# Nanobody swaps against a putative pre-16S rRNA nuclease

Target, putative pre-16S rRNA nuclease: MAGKNLLALDVGERRIGLAMADTSVRIAVPFGWLENNDDIFTKLAETVLRHGIDIIVVGYPRNQSGEPTKQTEFVEQFVNDFSEIELDAELVYQDESLSSVEAERRLGRVKDKGEIDAEAASIILQDYLEVRYADS

Starting nanobody binder, numbered sequentially: EVQLVESGGGVVQPGRSLRLSCAASGFTSNYLLMHWVRQAPGKGLEWIGNIFRSGNTRYNPSLKSLVTISRDDSTNTLYLQMNSLRAEDTAIYYCARTEEDDESPGVPTLSWGKGTLVTVSS

In silico complex, binder last:
């Protein structure tokens, strides 16, 4: 069965962590990170087109009560701005709970914050795969 | 730019171990992470694991007990140690390398090796 290519974003104020997966394999892997600067949407669009991404999965932060926070508003604004670029890829959210903390736990003493961001993106994407495709 | 060449493949008996190498040449600056991926005959790509520049590794859970990824940065070589090989491990094994694009800093680019065939057969 032909799979879809997924790209997950861990959106932060300084960096965006990246992870990739193929729905036929259902394993999320860290893919790198981008600086969140004035060129971010151009670089994301190039990434999406270069790698044939069908679905963009954006981590959606919530507090423990499930309510939006200021970080949630930042992510929503980012996605609203990014969606103005008319790519063929679908944009979806995935609830993001403690992904950076879990990423740090998995990687141990990591001095490169981009690696933490990439691993956090892979956690977000793996959760998406398990929710969306485990019951198919 | 970067050229990746896998080696160490061949025919091996079930239950044996094998170490594959991936030598990088050309401009080998500032990579982000390196991967091992395989493709069994008639199947799609299967991710084996990755190693970050920091040395941290992560593995496909179904393969975690059977494989180890390591590297030697002084020789720009990535390694895959495979143990207790089985017939289903027959595949072409590829290495891949994620780097920042020289002309678009921050945009990840992916370079692939040409693969090395491992056949596990009695």
């Amino acid at each position: 069965m032909a799979g879809k290519n997924l790209l997950a974003l861990d959106v932060g104020e300084r960096r965006i962590g990246l992870a990739m997966a193929d729905t036929s394999v259902r394993i999320a892997v860290p893919f790198g990170w981008l600086e969140n600067n004035d060129d971010i949407f151009t670089k994301l669009a190039e990434t999406v087109l270069r790698h044939g991404i069908d679905i963009i999965v954006v981590g959606y932060p919530r507090n423990q009560s499930g309510e939006p926070t200021k970080q949630t508003e930042f992510v929503e604004q980012f996605v609203n701005d990014f969606s103005e670029i008319e790519l063929d890829a679908e944009l979806v959210y995935q609830d993001e709970s403690l992904s950076s903390v879990e990423a740090e736990r998995r990687l141990g003493r990591v001095k490169d914050k981009g690696e933490i961001d990439a691993e956090a993106a892979s956690i977000i994407l793996q959760d998406y795969l398990e929710v969306r495709y485990a019951d198919s | 730019e970067v050229q990746l060449v896998e080696s160490g493949g061949g025919v091996v008996q079930p239950g044996r171990s094998l170490r594959l190498s991936c030598a990088a040449s050309g401009f080998t600056s500032n990579y982000l992470l390196m991967h091992w991926v395989r493709q069994a005959p008639g199947k799609g790509l299967e991710w084996i694991g990755n190693i970050f520049r920091s040395g941290n590794t992560r593995y496909n859970p179904s393969l975690k007990s059977l494989v180890t990824i390591s590297r030697d940065d002084s020789t720009n070589t990535l390694y895959l140690q495979m143990n207790s090989l089985r017939a289903e491990d027959t595949a072409i094994y590829y290495c891949a390398r994620t780097e920042e694009d020289d002309e678009s800093p921050g945009v990840p680019t992916l370079s692939w090796g040409k693969g090395t065939l491992v056949t596990v057969s009695s």

All structures, and all verdicts on whether binding rises, falls or holds, are computed rather than measured.

## L32->Y and F52->Y

Problem: Binder L32 (CDR1) touches target W33, while binder F52 (CDR2) meets target P30, L107 and E115. True or false: two tyrosines here would boost affinity.

Solution: False; predicted affinity drops sharply. No reliable pose emerges, and neither swap can be blamed from this design alone.

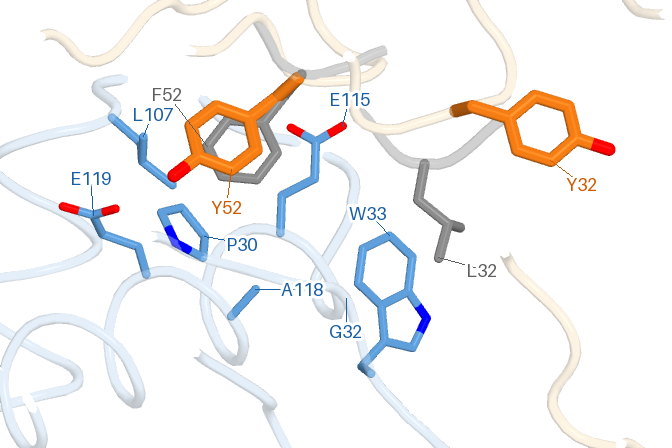
L32->Y and F52->Y overlaid on the earlier pose, with old side chains gray, new ones orange, and target residues, including P30 and W33, blue. Each close-up shows one of several predicted models, with close polar atoms joined by dashes; only those that persist from model to model count as bonds in the text.

## S54->H

Problem: Binder S54 (CDR2) hydrogen-bonds to target E115 through backbone and side chain. What is the expected outcome of histidine here?

Solution: Probably diminished binding. The pose is uncertain, but a bulky ring may be unable to replace serine's small hydroxyl.

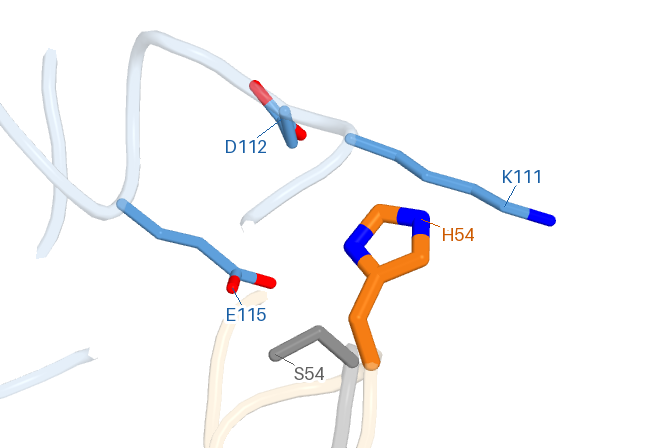
S54->H near target D112 and E115.

## V107->Y and P108->L

Problem: In CDR3, binder V107 touches target K43 and E46, and binder P108 touches target L18 and F31. Would tyrosine and leucine, respectively, hurt binding?

Solution: No, they should help, and this design becomes the parent sequence. Y107 rests against target E46 and R50. L108 keeps proline's contacts, adds target G32 and L34, and forms backbone hydrogen bonds with T47 and H51. Both side chains may fill the site more fully.

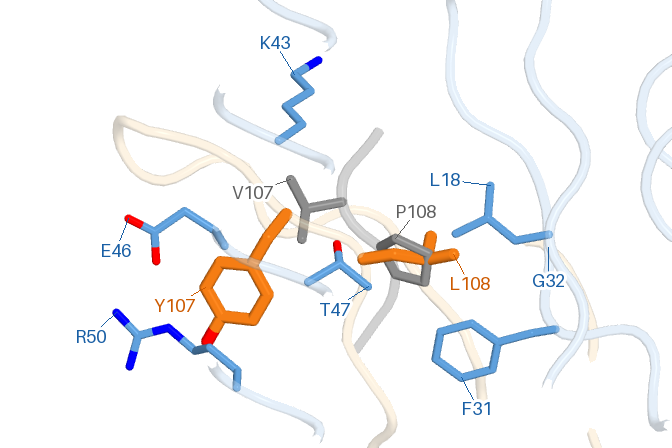
V107->Y and P108->L near target F31, E46 and R50.

## L32->W and N56->L

Problem: Binder L32 now touches target G32 and W33. Binder N56 (CDR2) touches target L107 and hydrogen-bonds to E115. How would tryptophan at 32 and leucine at 56 change engagement?

Solution: Modelled engagement weakens. W32 finds no lasting contact, while L56 keeps target L107 but loses the hydrogen bond. Either loss could matter.

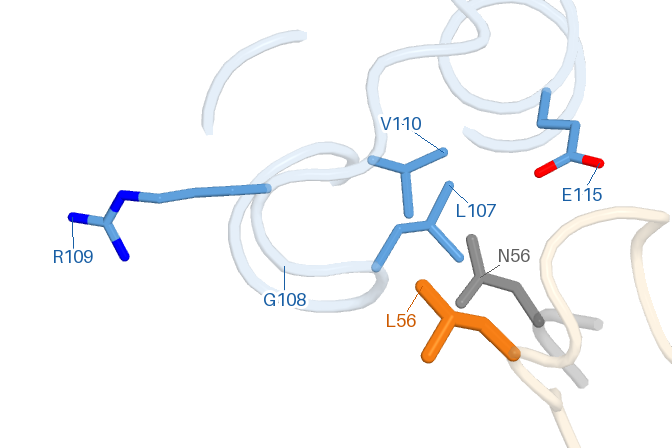
N56->L near target L107 and E115.

## N56->Y

Problem: Does replacing binder N56, beside target L107 and E115, with tyrosine leave binding intact?

Solution: Yes, and predicted binding improves, so Y56 joins the parent sequence. It lies against target R106 and L107, and that broader packing probably outweighs the lost hydrogen bond. Binder R53 also gains a backbone hydrogen bond to target E115.

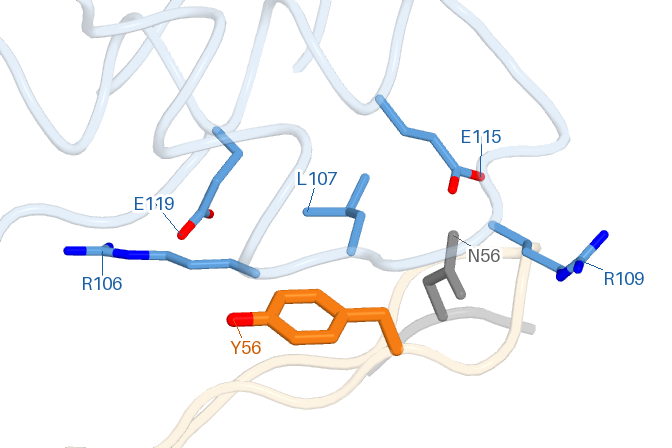
N56->Y near target R106 and L107.

## L108->I

Problem: Binder L108 nestles among target L18 and F31 through L34. True or false: isoleucine would boost affinity.

Solution: False; computed affinity falls steeply. I108 loses target L18, G32 and W33, plus the backbone bond to T47. Although equally hydrophobic, isoleucine branches nearer the backbone, which probably spoils the fit.

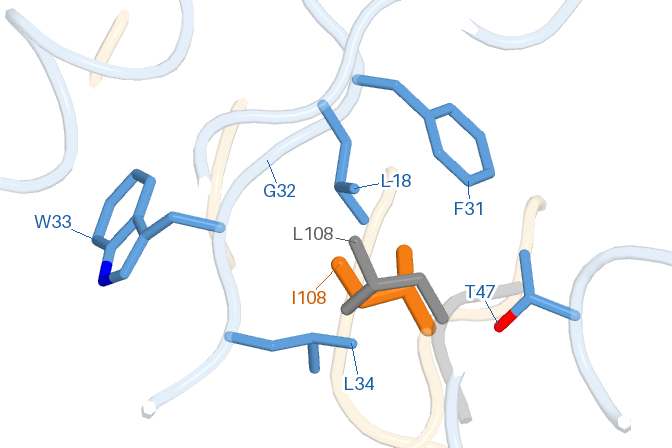
L108->I near target L18, F31 and L34.

## L108->P

Problem: Binder L108 also hydrogen-bonds through its backbone to target T47 and H51. What outcome is expected from returning to proline?

Solution: Probably much weaker binding, with no dependable pose. Proline lacks leucine's reach and backbone NH. Since Y107 remains, leucine likely contributes to the earlier paired gain.

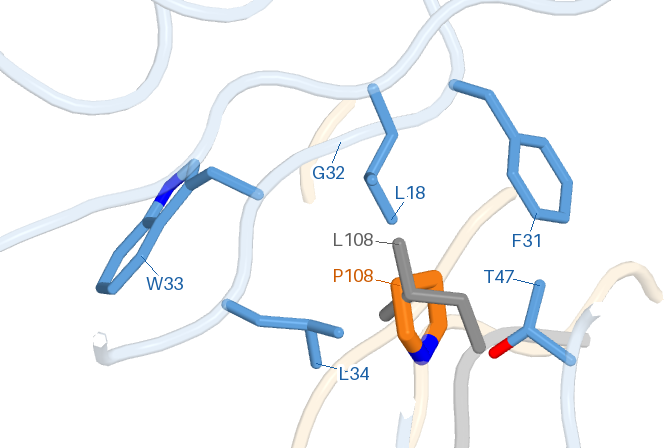
L108->P near target L18, F31 and T47.

## Y107->F

Problem: Binder Y107 lies along a target helix at E46, T47 and R50. Would phenylalanine hurt how the binder sticks?

Solution: Yes, it is predicted to hurt. F107 keeps target E46 and R50 but loses T47, suggesting that tyrosine's hydroxyl suits this polar surface.

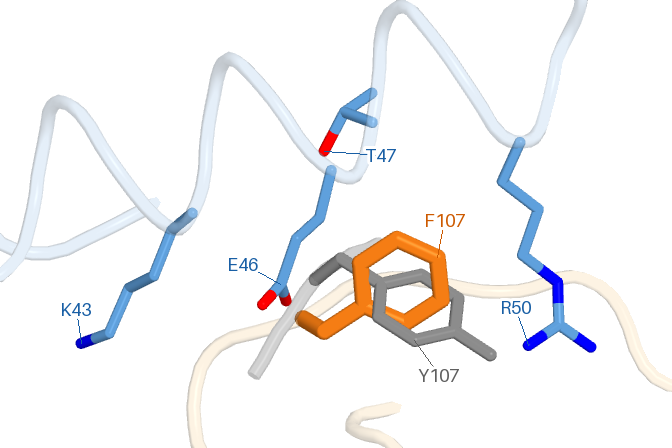
Y107->F near target E46, T47 and R50.

## Y56->T

Problem: Binder Y56 covers target R106 and L107. How would threonine change engagement?

Solution: It greatly weakens predicted engagement. T56 reaches only target L107, and binder R53 loses its bond to target E115. Threonine seems too short to cover this patch.

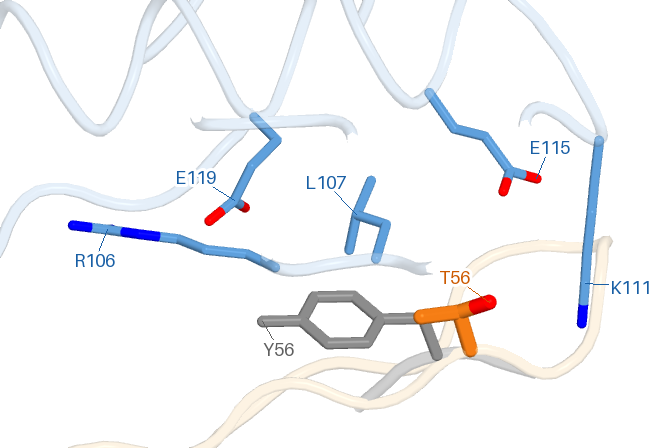
Y56->T near target R106 and L107.

## G106->S

Problem: Binder G106 (CDR3) only grazes target K43. Does serine leave binding intact?

Solution: Yes, predicted binding is essentially untouched, and the parent sequence keeps glycine. S106 brushes target K43 and E46, apparently too lightly to matter.

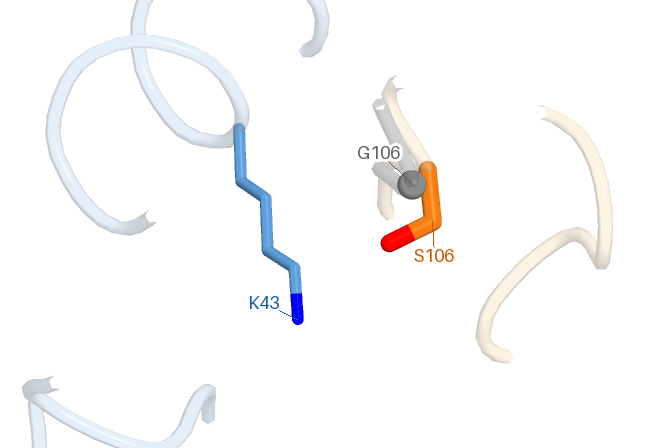
G106->S near target K43.

## R58->F

Problem: Binder R58 (CDR2) hydrogen-bonds to the backbone of target A28 but sits near target R106, another positive charge. True or false: phenylalanine would boost affinity.

Solution: False; expected affinity is far lower. F58 touches target P30 and E119 but cannot donate the hydrogen bond, which may matter more than relieving repulsion. Some CDR3 contacts also disappear.

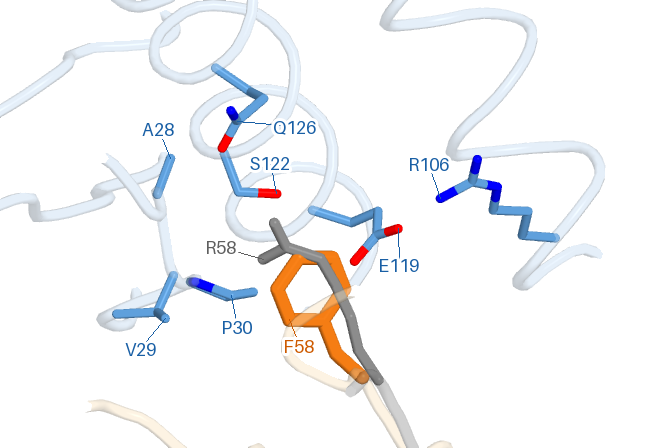
R58->F near target A28, R106 and E119.

## Y107->Q

Problem: What is the expected outcome of swapping binder Y107, against target E46, T47 and R50, for glutamine?

Solution: Probably greatly diminished binding. Q107 merely skims the helix. Together with the phenylalanine design, this suggests that both ring and hydroxyl count.

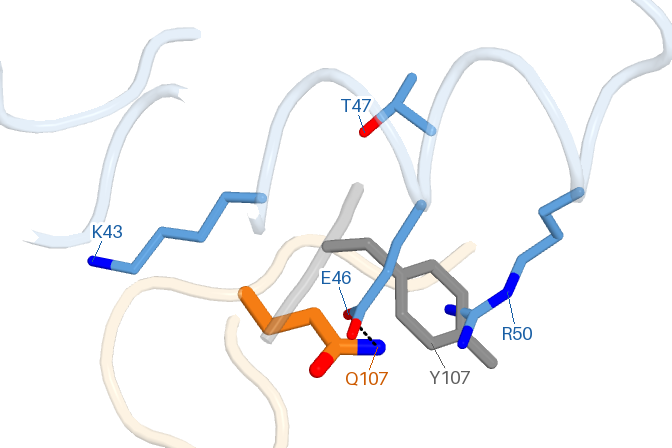
Y107->Q near target K43, E46 and R50.

## F52->Y

Problem: Binder F52 now touches target P30, E115 and A118. Would tyrosine, introduced alone, hurt binding?

Solution: No, it should actually help, and Y52 enters the parent sequence. It contacts target P30, L107, E115 and E119, hydrogen-bonding to both the backbone and side chain of E119. The hydroxyl likely anchors a ring that already fits.

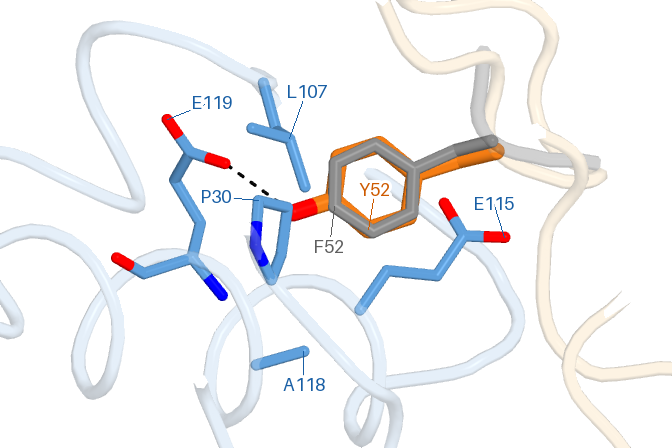
F52->Y near target P30, L107 and E119.

## Y52->K

Problem: Binder Y52 sits among target P30, L107 and the acidic E115 and E119. How would lysine change engagement?

Solution: Computed engagement weakens severely, leaving no trustworthy pose. A complementary charge apparently cannot replace aromatic packing.

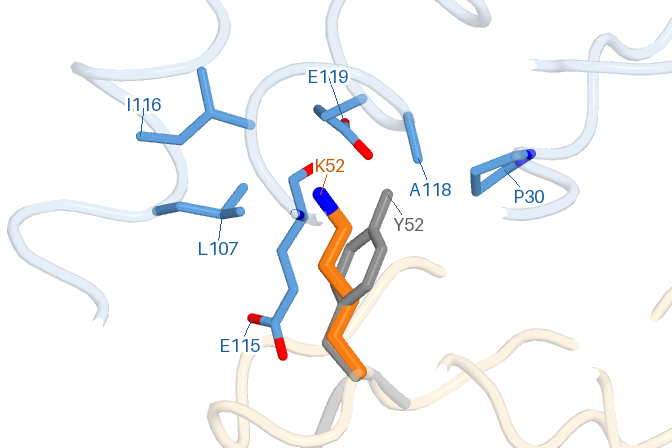
Y52->K overlaid on the earlier pose near target P30, E115 and E119.

## L32->Y

Problem: Binder L32 rests on target G32 and W33. Does tyrosine leave binding intact?

Solution: No, it badly impairs predicted binding. Like tryptophan before it, Y32 holds no stable contact, so large rings seem to fit poorly. This swap may also explain the first design's result.

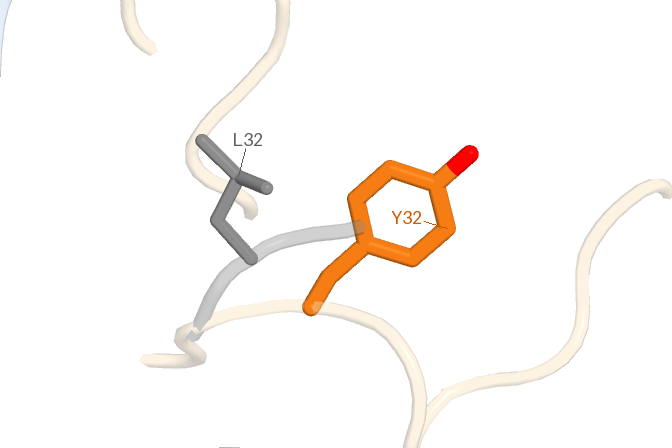
L32->Y, with the previous binder overlaid on the new pose.

## L32->I and R53->K

Problem: Binder L32 touches target G32 and W33, and the backbone of binder R53 bonds to target E115. True or false: isoleucine at 32 and lysine at 53 would boost affinity.

Solution: False; predicted affinity plunges. K53 keeps the backbone bond, but I32 loses target G32, and binder E100 loses its salt bridge to target K43. Altered branching may contribute, though neither swap is tested alone.

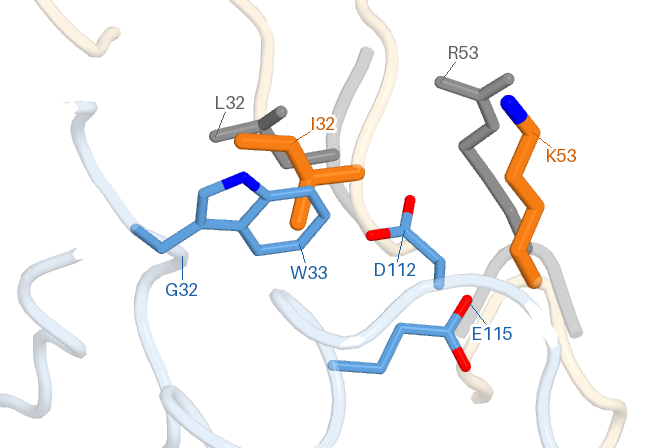
L32->I and R53->K near target G32, W33 and E115.

## Y52, Y56, Y107 and L108 together

The best design carries F52->Y, N56->Y, V107->Y and P108->L, and is predicted to bind far better than the start.

Final sequence: EVQLVESGGGVVQPGRSLRLSCAASGFTSNYLLMHWVRQAPGKGLEWIGNIYRSGYTRYNPSLKSLVTISRDDSTNTLYLQMNSLRAEDTAIYYCARTEEDDESPGYLTLSWGKGTLVTVSS

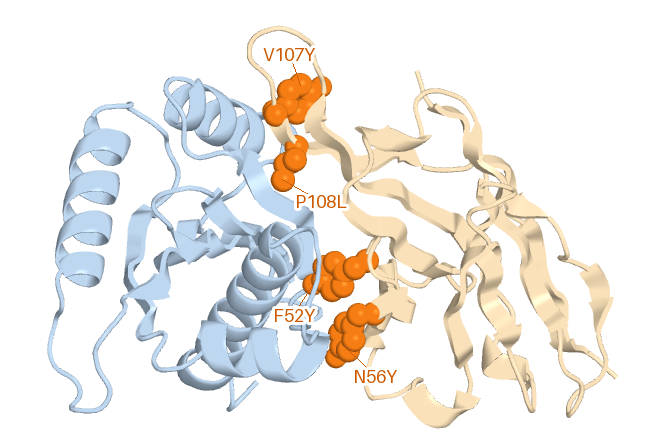
The final complex, with the target pale blue, the binder pale orange and the changed side chains as orange spheres.

## What this target wants

In binder CDR3, the predictions favor leucine at 108, fitted against the target strands around L18 and F31, and tyrosine at 107, along the helix bearing E46 and R50. Neighboring position 106 accepts glycine or serine.

In CDR2, they favor tyrosine at 52 to hydrogen-bond with target E119, and at 56 to cover target R106 and L107. Binder S54 supplies a small polar partner for target E115, while binder R58 reaches target A28 and forms a salt bridge with E119. In CDR1, leucine at 32 fares best against target G32 and W33.

The predictions argue against large rings at binder position 32, histidine at 54, phenylalanine at 58, isoleucine or proline at 108, and losing the tyrosine at 52, 56 or 107. Matching charge or hydrophobicity appears insufficient unless the shape also fits.